Student: How does a binder grip a site where greasy and aromatic side chains lie among arginines and acids? That is the problem posed by formamidopyrimidine-DNA glycosylase (MutM) from Thermomicrobium roseum.

The target is: PELPEVETIRRTLAPVLIGALVIGALRGEHPEDILLDPWPVFARRVRRHRIVALERRGKYLAARFEDGDRLVIHLGMTGELRLSHPATAPGKHCHLALVLRSLRPLPPSLVDQRQRFLLRYLDIRRFGRIALLDQAGWETFTARLGPEPLDPTLDPRALWSRLRERRTAIKAALLDQALLAGIGNIYADEALFQARLHPARRCQTLSLDEVERLLVALRTVLSAAIENAGTTIRDYRDGQGRAGSFQSRLQVYGKPAGTPCPRCGTGLARIRIAGRSSVFCPRCQPLH

The starting nanobody is: EVQLVESGGGLVQPGGSLRLSCAASGFTFSDYTMGWFRQAPGQEREFVAAITRSGDSTDYSDSAKGRFTISRDNAKNTVYLQMNSLKPEDTGVYFCARGEWPYYEWGMDVWGQGTQVTVSS

Modelled complex:
């Protein structure tokens, strides 16, 4: 999950989670791969917390509690958050669940007679992470992240000044969460295509006009992806267990080399940048 | 002091094999996801393989999948990379790294010095 998938999860979970009280936690198959804290510490610390906000920073989801502590979640590659009725079986790869009590009526399919429901964490590959952070820990954690690309106050001149200091390929820079938070392989390729920039362009060679186009393209692609509930290639699901639909709108990402460019018909090319496959149109996205 | 020390690099013929080791000290090894990365001359550092804290799950770059195997021994504080069917494009400096959060997103927070692997006839 990249920024659009995490934002979609935030939006689809927020109506249910905000206001709910954590009354306990259930141990699943392998919480030791997911939790930063040992299980007994986590289970004790998470109890009696009321969720007052559901926040996102880059690819990180954070449930903020009334006391200012946060449950911070990164889904890795295959993490899923799922709401379920307490009677529903956990299914494979469930590593933990929060037991929550709603302070407002919810459908009987989700809650029991005491208004309890579960937030389960499932992860096939177990590269996701969950931690409890206090405010100081959260501030230290997020200080390493770059600005949000969808923040309307992000100044293209500031981004351009940062890029001028770098000699790496622009795609590698877009994947750097210290430069811009939340962009991964899918949306880097899509934005570079829309901005007509070759993924191997050296950052220091970009003009201010090109950086402005790139930032507009990023915002356009990311916003469209959020509006389409994100991209599902294999495993991503929103807070209601539903697949995203943006995969049908992808223009270059994941396409075989030789596929006709949707803009000009030229065969798409594939190269590797920082060990990742990058798909682009050599006519629309010239290196020079 | 937190340290990662790689060993096992060297010169090998195409099609050959090497086993890299990374000895960890100064931290609770079993609390961390571990990874291998490599850097060829004039290229950016690239991901090769990662392994969960328990060792039960692994991930590989497209170029490594099917040829390389990452493993770990938490009792010995060591992570390994078995490299088979080596090709000239595998040449580079191989780095061991640890990560508290998902390894792709943060970059790893501690890196070894690296060990040279050269694949040539």
């Amino acid at each position: 999950p990249e920024l659009p998938e995490v934002e979609t999860i935030r939006r689809t979970l927020a109506p249910v989670l905000i206001g709910a009280l954590v009354i306990g936690a259930l141990r699943g198959e392998h919480p030791e791969d997911i939790l930063l804290d040992p299980w007994p510490v986590f289970a004790r610390r998470v109890r009696r917390h009321r969720i007052v906000a559901l926040e996102r920073r880059g690819k990180y989801l954070a449930a903020r509690f009334e006391d200012g502590d946060r449950l911070v979640i990164h889904l890795g590659m295959t993490g899923e958050l799922r709401l379920s009725h307490p009677a529903t079986a956990p299914g494979k790869h469930c590593h933990l669940a929060l037991v929550l009590r709603s302070l407002r009526p919810l459908p009987p399919s989700l809650v029991d007679q005491r208004q309890r429901f579960l937030l389960r964490y499932l992860d096939i590959r177990r590269f996701g992470r969950i931690a409890l952070l206090d405010q100081a820990g959260w501030e230290t954690f997020t200080a390493r992240l770059g600005p949000e690309p969808l923040d309307p106050t992000l100044d293209p001149r500031a981004l351009w000044s940062r890029l001028r200091e770098r000699r790496t390929a622009i795609k590698a820079a877009l994947l750097d969460q210290a430069l811009l938070a939340g962009i991964g392989n899918i949306y880097a390729d899509e934005a570079l295509f829309q901005a007509r920039l070759h993924p191997a362009r050296r950052c220091q060679t970009l003009s201010l006009d090109e950086v402005e186009r790139l930032l507009v393209a990023l915002r356009t692609v990311l916003s469209a992806a959020i509006e389409n509930a994100g991209t599902t290639i294999r495993d991503y699901r929103d807070g209601q267990g539903r697949a995203g639909s943006f995969q049908s709108r992808l223009q270059v990402y994941g396409k075989p080399a030789g596929t006709p460019c949707p803009r000009c018909g030229t065969g798409l090319a594939r190269i590797r940048i920082a060990g990742r496959s990058s798909v682009f149109c050599p006519r629309c996205q010239p290196l020079h | 002091e937190v340290q990662l020390v790689e060993s096992g690099g060297g010169l090998v013929q195409p099609g050959g094999s090497l086993r890299l080791s990374c000895a960890a000290s100064g931290f609770t090894f079993s609390d961390y996801t571990m990874g291998w990365f490599r850097q060829a001359p004039g290229q950016e550092r690239e991901f090769v393989a990662a392994i969960t804290r328990s060792g039960d799950s692994t991930d590989y770059s497209d170029s490594a999948k099917g040829r390389f195997t990452i493993s770990r021994d938490n009792a010995k504080n060591t992570v390994y990379l078995q490299m088979n069917s080596l090709k000239p494009e595998d040449t580079g400096v191989y780095f061991c790294a640890r990560g508290e959060w998902p390894y792709y997103e943060w970059g790893m927070d501690v890196w070894g010095q690296g060990t040279q692997v050269t694949v040539s006839s």

Tutor: It must cover the nonpolar patches while satisfying their polar neighbours. All structures and binding outcomes here are computational estimates, and none has been measured. Numbering runs sequentially along each chain, with no antibody scheme.

The binder's Thr33, Ala50, Thr52 and Tyr103 gather around target Phe127, while its Asp56 and Asp59 pair with target Arg126 and Arg125. In CDR3, binder Trp101 lies against a patch including target Tyr60, Val72, His74 and Phe141.

Student: Call the best design so far the parent. If it acquires G99S+E100P+P102E, which way does binding move?

Tutor: Probably nowhere; the prediction is flat, and the parent stays. In CDR3, Glu102 adds a hydrogen bond to target His74 that proline's side chain cannot make. Binder Pro100 keeps the backbone bond to target Arg129 but loses target Leu36, and Ser99, like glycine, only grazes that arginine. Gains and losses may cancel.

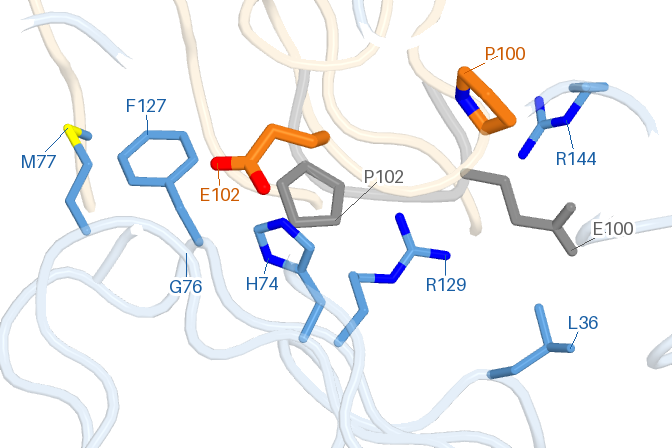
P102E and E100P near target Leu36, His74 and Arg129, with old side chains gray, new ones orange and target residues blue. Throughout, dashed lines are the polar contacts of just the one model drawn; some don't hold up in repeat predictions, and the text doesn't count them.

Student: Up, down or flat for T52R+E100Y+Y103K?

Tutor: Far down, by prediction. In the parent, Thr52 and Tyr103 both touch target Phe127, and Glu100 touches target Leu36. The variant has no reliable placement, so its contacts are unknown. Adding two positive charges near the target's arginines is a plausible problem.

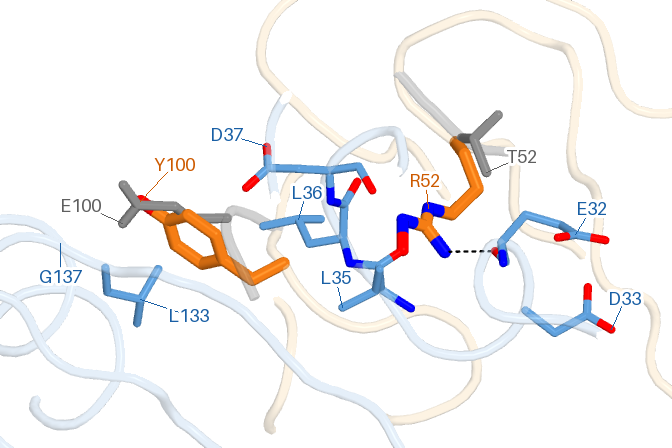
T52R and E100Y near target Glu32, Asp33 and Leu36, with the old binder laid onto the new pose.

Student: Is A50I+R53K+E105I harmful or helpful?

Tutor: Probably harmful, though the prediction leaves doubt. In CDR2, Ile50 still meets target Phe127, and Lys53 preserves arginine's bonds to the backbone of target Glu32 and Leu35. In CDR3, Ile105 trades a salt bridge with target Lys59 for contact with target His74. Binder Thr33 also loses Phe127, perhaps crowded out by the bulkier Ile50.

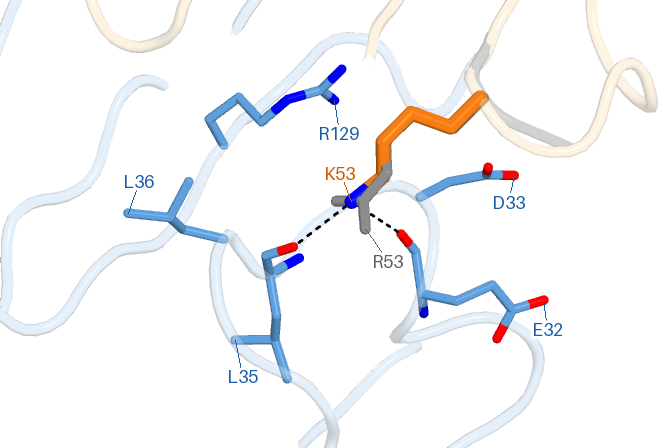
R53K beside target Glu32, Asp33 and Leu35.

Student: Would A50G+E100I+P102E bind any differently from the parent?

Tutor: Yes, more strongly in the prediction, and it becomes the parent. Binder Glu102 hydrogen-bonds to target Tyr60 and His74, where proline only rested against the histidine. Binder Ile100 retains both target Leu36 and the backbone bond to Arg129. The new bonds may outweigh binder Gly50's fainter contact with target Phe127 and binder Glu105's lost salt bridge, but no mutation is isolated.

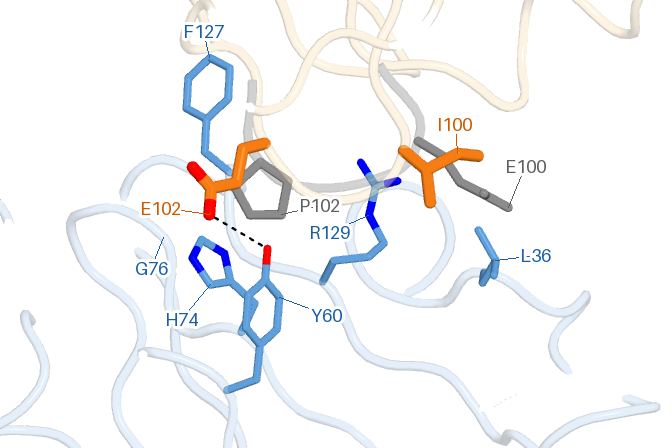
P102E and E100I among target Leu36, Tyr60, His74 and Arg129.

Student: Suppose this parent acquires R53F+Y104Q. Where does binding go?

Tutor: Most likely steeply downward, with no dependable structure predicted. Binder Arg53 donates hydrogen bonds to the backbone of target Glu32 and Leu35, which a phenyl ring cannot do. Binder Tyr104 also gives up the ring that lies against target Arg276, so either mutation could be responsible.

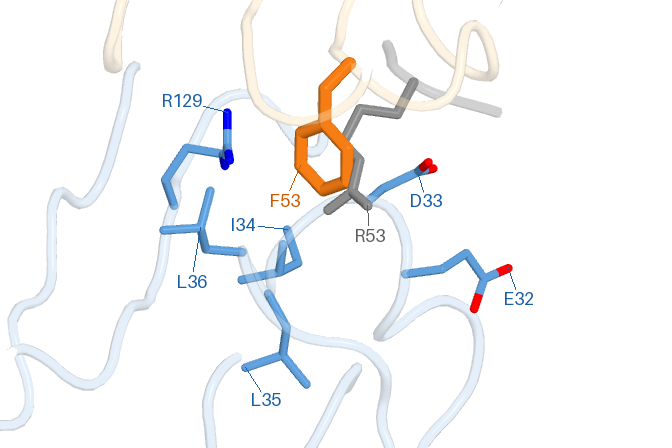
R53F near target Glu32, Leu35 and Arg129.

Student: Is T52H+R53N+E102N up, down or flat?

Tutor: Sharply down, as computed, and the binder's position becomes uncertain. Histidine may crowd the place where binder Thr52 meets target Arg126 and Phe127. The shorter asparagines may fail to reach the hydrogen-bond partners of binder Arg53 and Glu102.

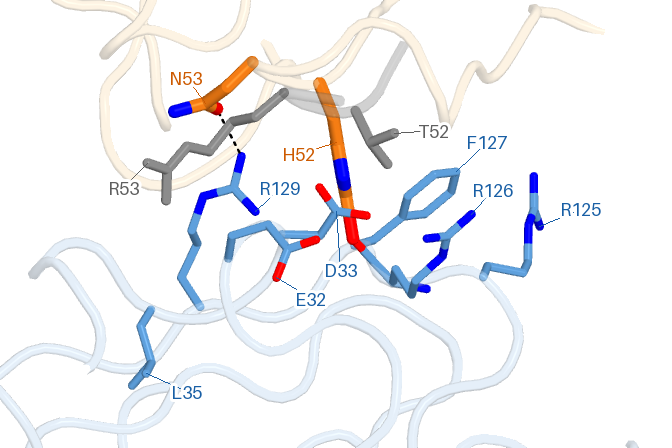
T52H and R53N near target Glu32, Leu35, Arg126 and Phe127.

Student: Does T33M+G50A+G99S help or harm the complex?

Tutor: It is predicted to help, and all three mutations carry forward. In CDR1, Met33 gives up threonine's hydrogen bond to target Arg129 but lays a longer nonpolar chain against target Phe127. Binder Ala50 restores a methyl group against that ring, while Ser99 makes no lasting contact. Better coverage of the phenylalanine is a reasonable inference.

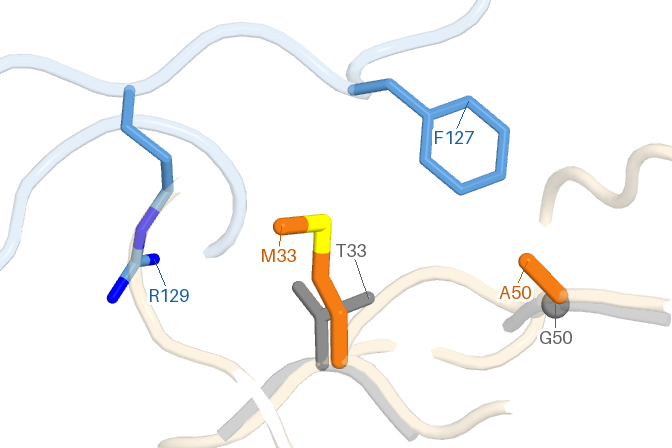
T33M and G50A beside target Phe127 and Arg129.

Student: Would D59M+I100D+W106Y change the binding?

Tutor: Essentially no, by prediction, so the parent stays. Binder Met59 loses the salt bridge to target Arg125, while binder Asp100 exchanges contact with target Leu36 for a salt bridge to Arg144. Binder position 106 moves from target Tyr60, Leu145 and Gln177 to Ala172, Leu175 and Asp176. These trades may balance.

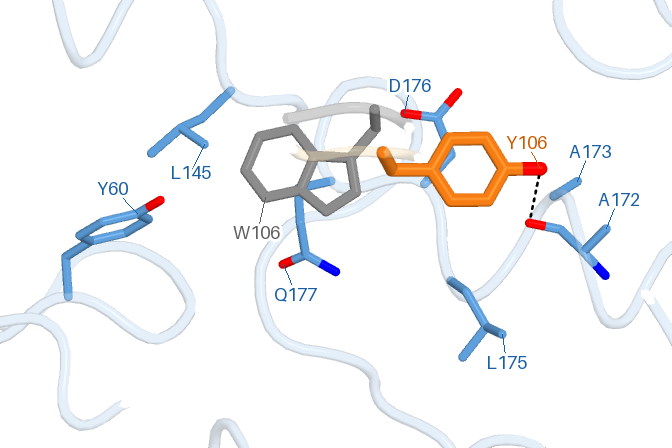
W106Y among target Tyr60, Ala172, Leu175 and Gln177.

Student: Which direction would A50H+S54W+Y104Q take it?

Tutor: Downward, in the prediction. Binder His50 still touches target Phe127, and binder Gln104 still touches target Arg276. Binder Trp54 keeps a hydrogen bond to target Asp33 but lacks serine's backbone bond, and binder Asp59 slips off Phe127. Extra bulk in CDR2 may disturb the fit, though removing the tyrosine could matter too.

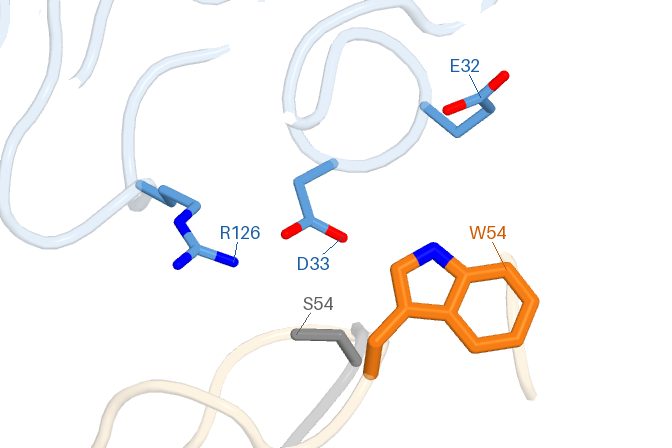
S54W beside target Glu32, Asp33 and Arg126.

Student: Up, down or flat with K65E+I100T?

Tutor: Flat, as modelled, and neither is kept. Framework position 65 has no stable target contact with either charge. Binder Thr100 reproduces isoleucine's contact with target Leu36 and its bond to target Arg129, which uses the binder's backbone and so needs no particular side chain.

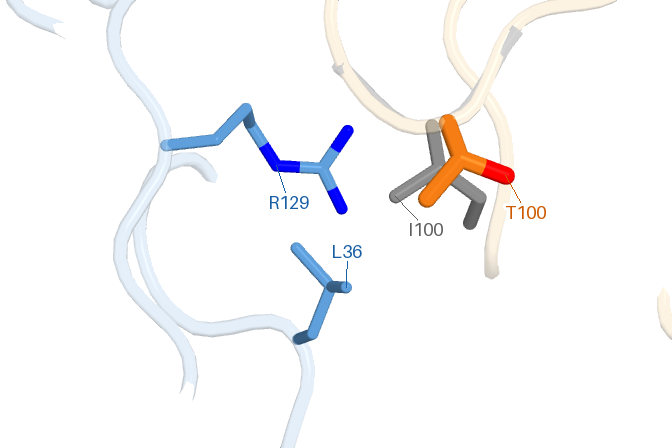
I100T beside target Leu36 and Arg129.

Student: Is K65E+S99G+I100E helpful or harmful?

Tutor: Slightly helpful, by prediction, and it becomes the parent. Binder Glu65 remains without a partner, Gly99 just brushes target Arg129, and Glu100 keeps isoleucine's contacts. Binder Asp59 loses target Met77. The contacts do not explain this small gain.

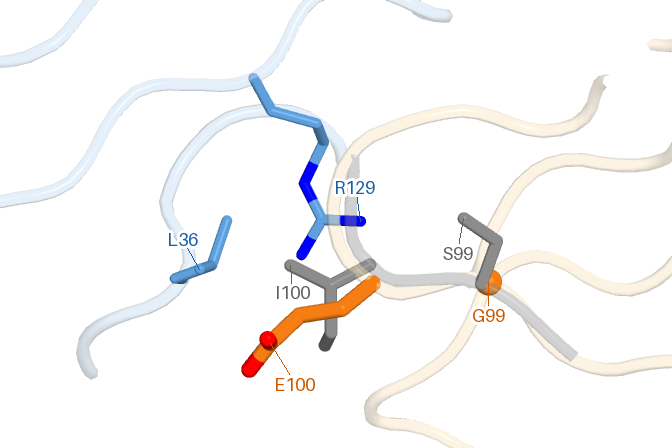
I100E and S99G near target Leu36 and Arg129.

Student: Would T52Y alone bind any differently?

Tutor: Yes, it is expected to bind far more weakly, and no trustworthy arrangement emerges. This trial isolates binder position 52. Threonine fits against target Arg126 and Phe127, and the much larger tyrosine probably has no room. Crowding would also fit the arginine and histidine variants.

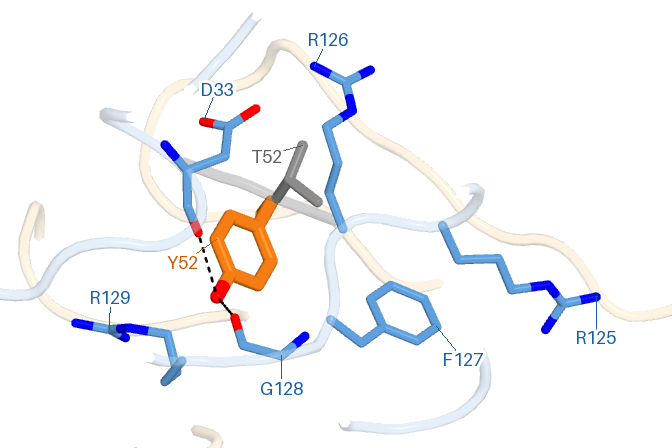
T52Y near target Asp33, Arg126 and Phe127.

Student: If the parent takes only D59M, where does binding move?

Tutor: Probably nowhere; it is computed as level, and the parent stays. Binder Met59 loses the salt bridge to target Arg125, keeps target Phe127 and gains target Met77. Nonpolar contact seems able to replace the charge pair here.

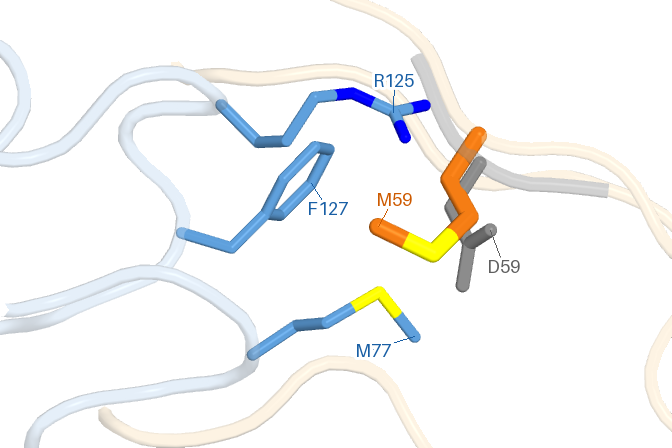
D59M among target Met77, Arg125 and Phe127.

Student: And G99S+E100I: up, down or flat?

Tutor: Flat in the prediction, so neither carries forward. Binder Ser99 loses glycine's faint touch on target Arg129. Binder Ile100 keeps target Leu36 and the backbone bond, and now leans on Arg129 as binder Met33 leaves it, possibly an even exchange.

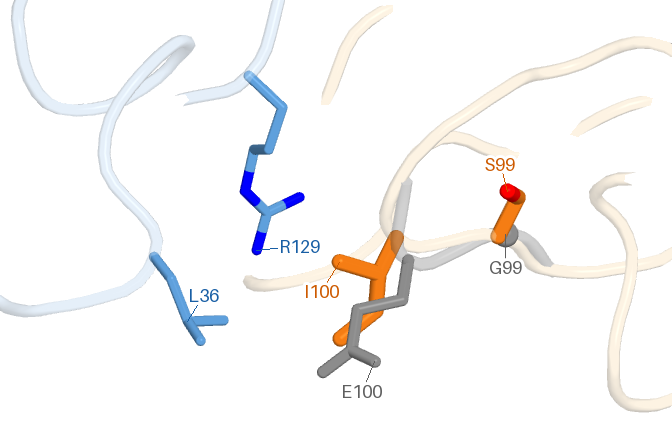
E100I and G99S beside target Leu36 and Arg129.

Student: Which design comes out best overall?

Tutor: The parent from the eleventh trial, predicted to bind far better than the start, with a confidently modelled interface. Positions 50, 99 and 100 have reverted, leaving T33M+K65E+P102E.

Its sequence is: EVQLVESGGGLVQPGGSLRLSCAASGFTFSDYMMGWFRQAPGQEREFVAAITRSGDSTDYSDSAEGRFTISRDNAKNTVYLQMNSLKPEDTGVYFCARGEWEYYEWGMDVWGQGTQVTVSS

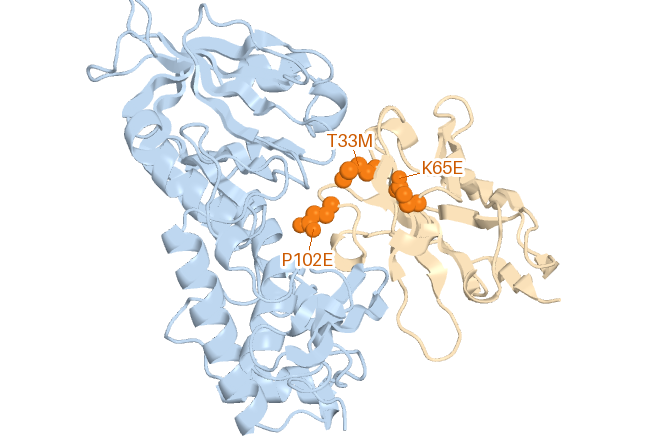
The whole final complex, with the target pale blue, the binder pale orange and the side chains of T33M+K65E+P102E as orange spheres.

Student: So what does this target want from a binder?

Tutor: The predictions favor a close nonpolar enclosure of target Phe127 by binder Met33, Ala50, a compact Thr52 and Tyr103. They also favor binder Glu102 as a hydrogen-bond partner beside target Tyr60 and His74, although it and Met33 only ever arrive with other mutations. Binder Trp101 covers the neighbouring patch and looks like an anchor, but is never varied.

At the polar edge, they favor binder Arg53 reaching the backbone of target Glu32 and Leu35, a small Ser54 bonding to target Asp33, and Tyr104 against target Arg276. Binder position 59 accepts aspartate or methionine, and position 100 accepts varied side chains while its backbone holds target Arg129.

The clearest thing to avoid is bulk at binder position 52. Replacing binder Arg53 or Tyr104, or going larger than alanine at 50, also accompanies poorer predictions, though only in combined mutations.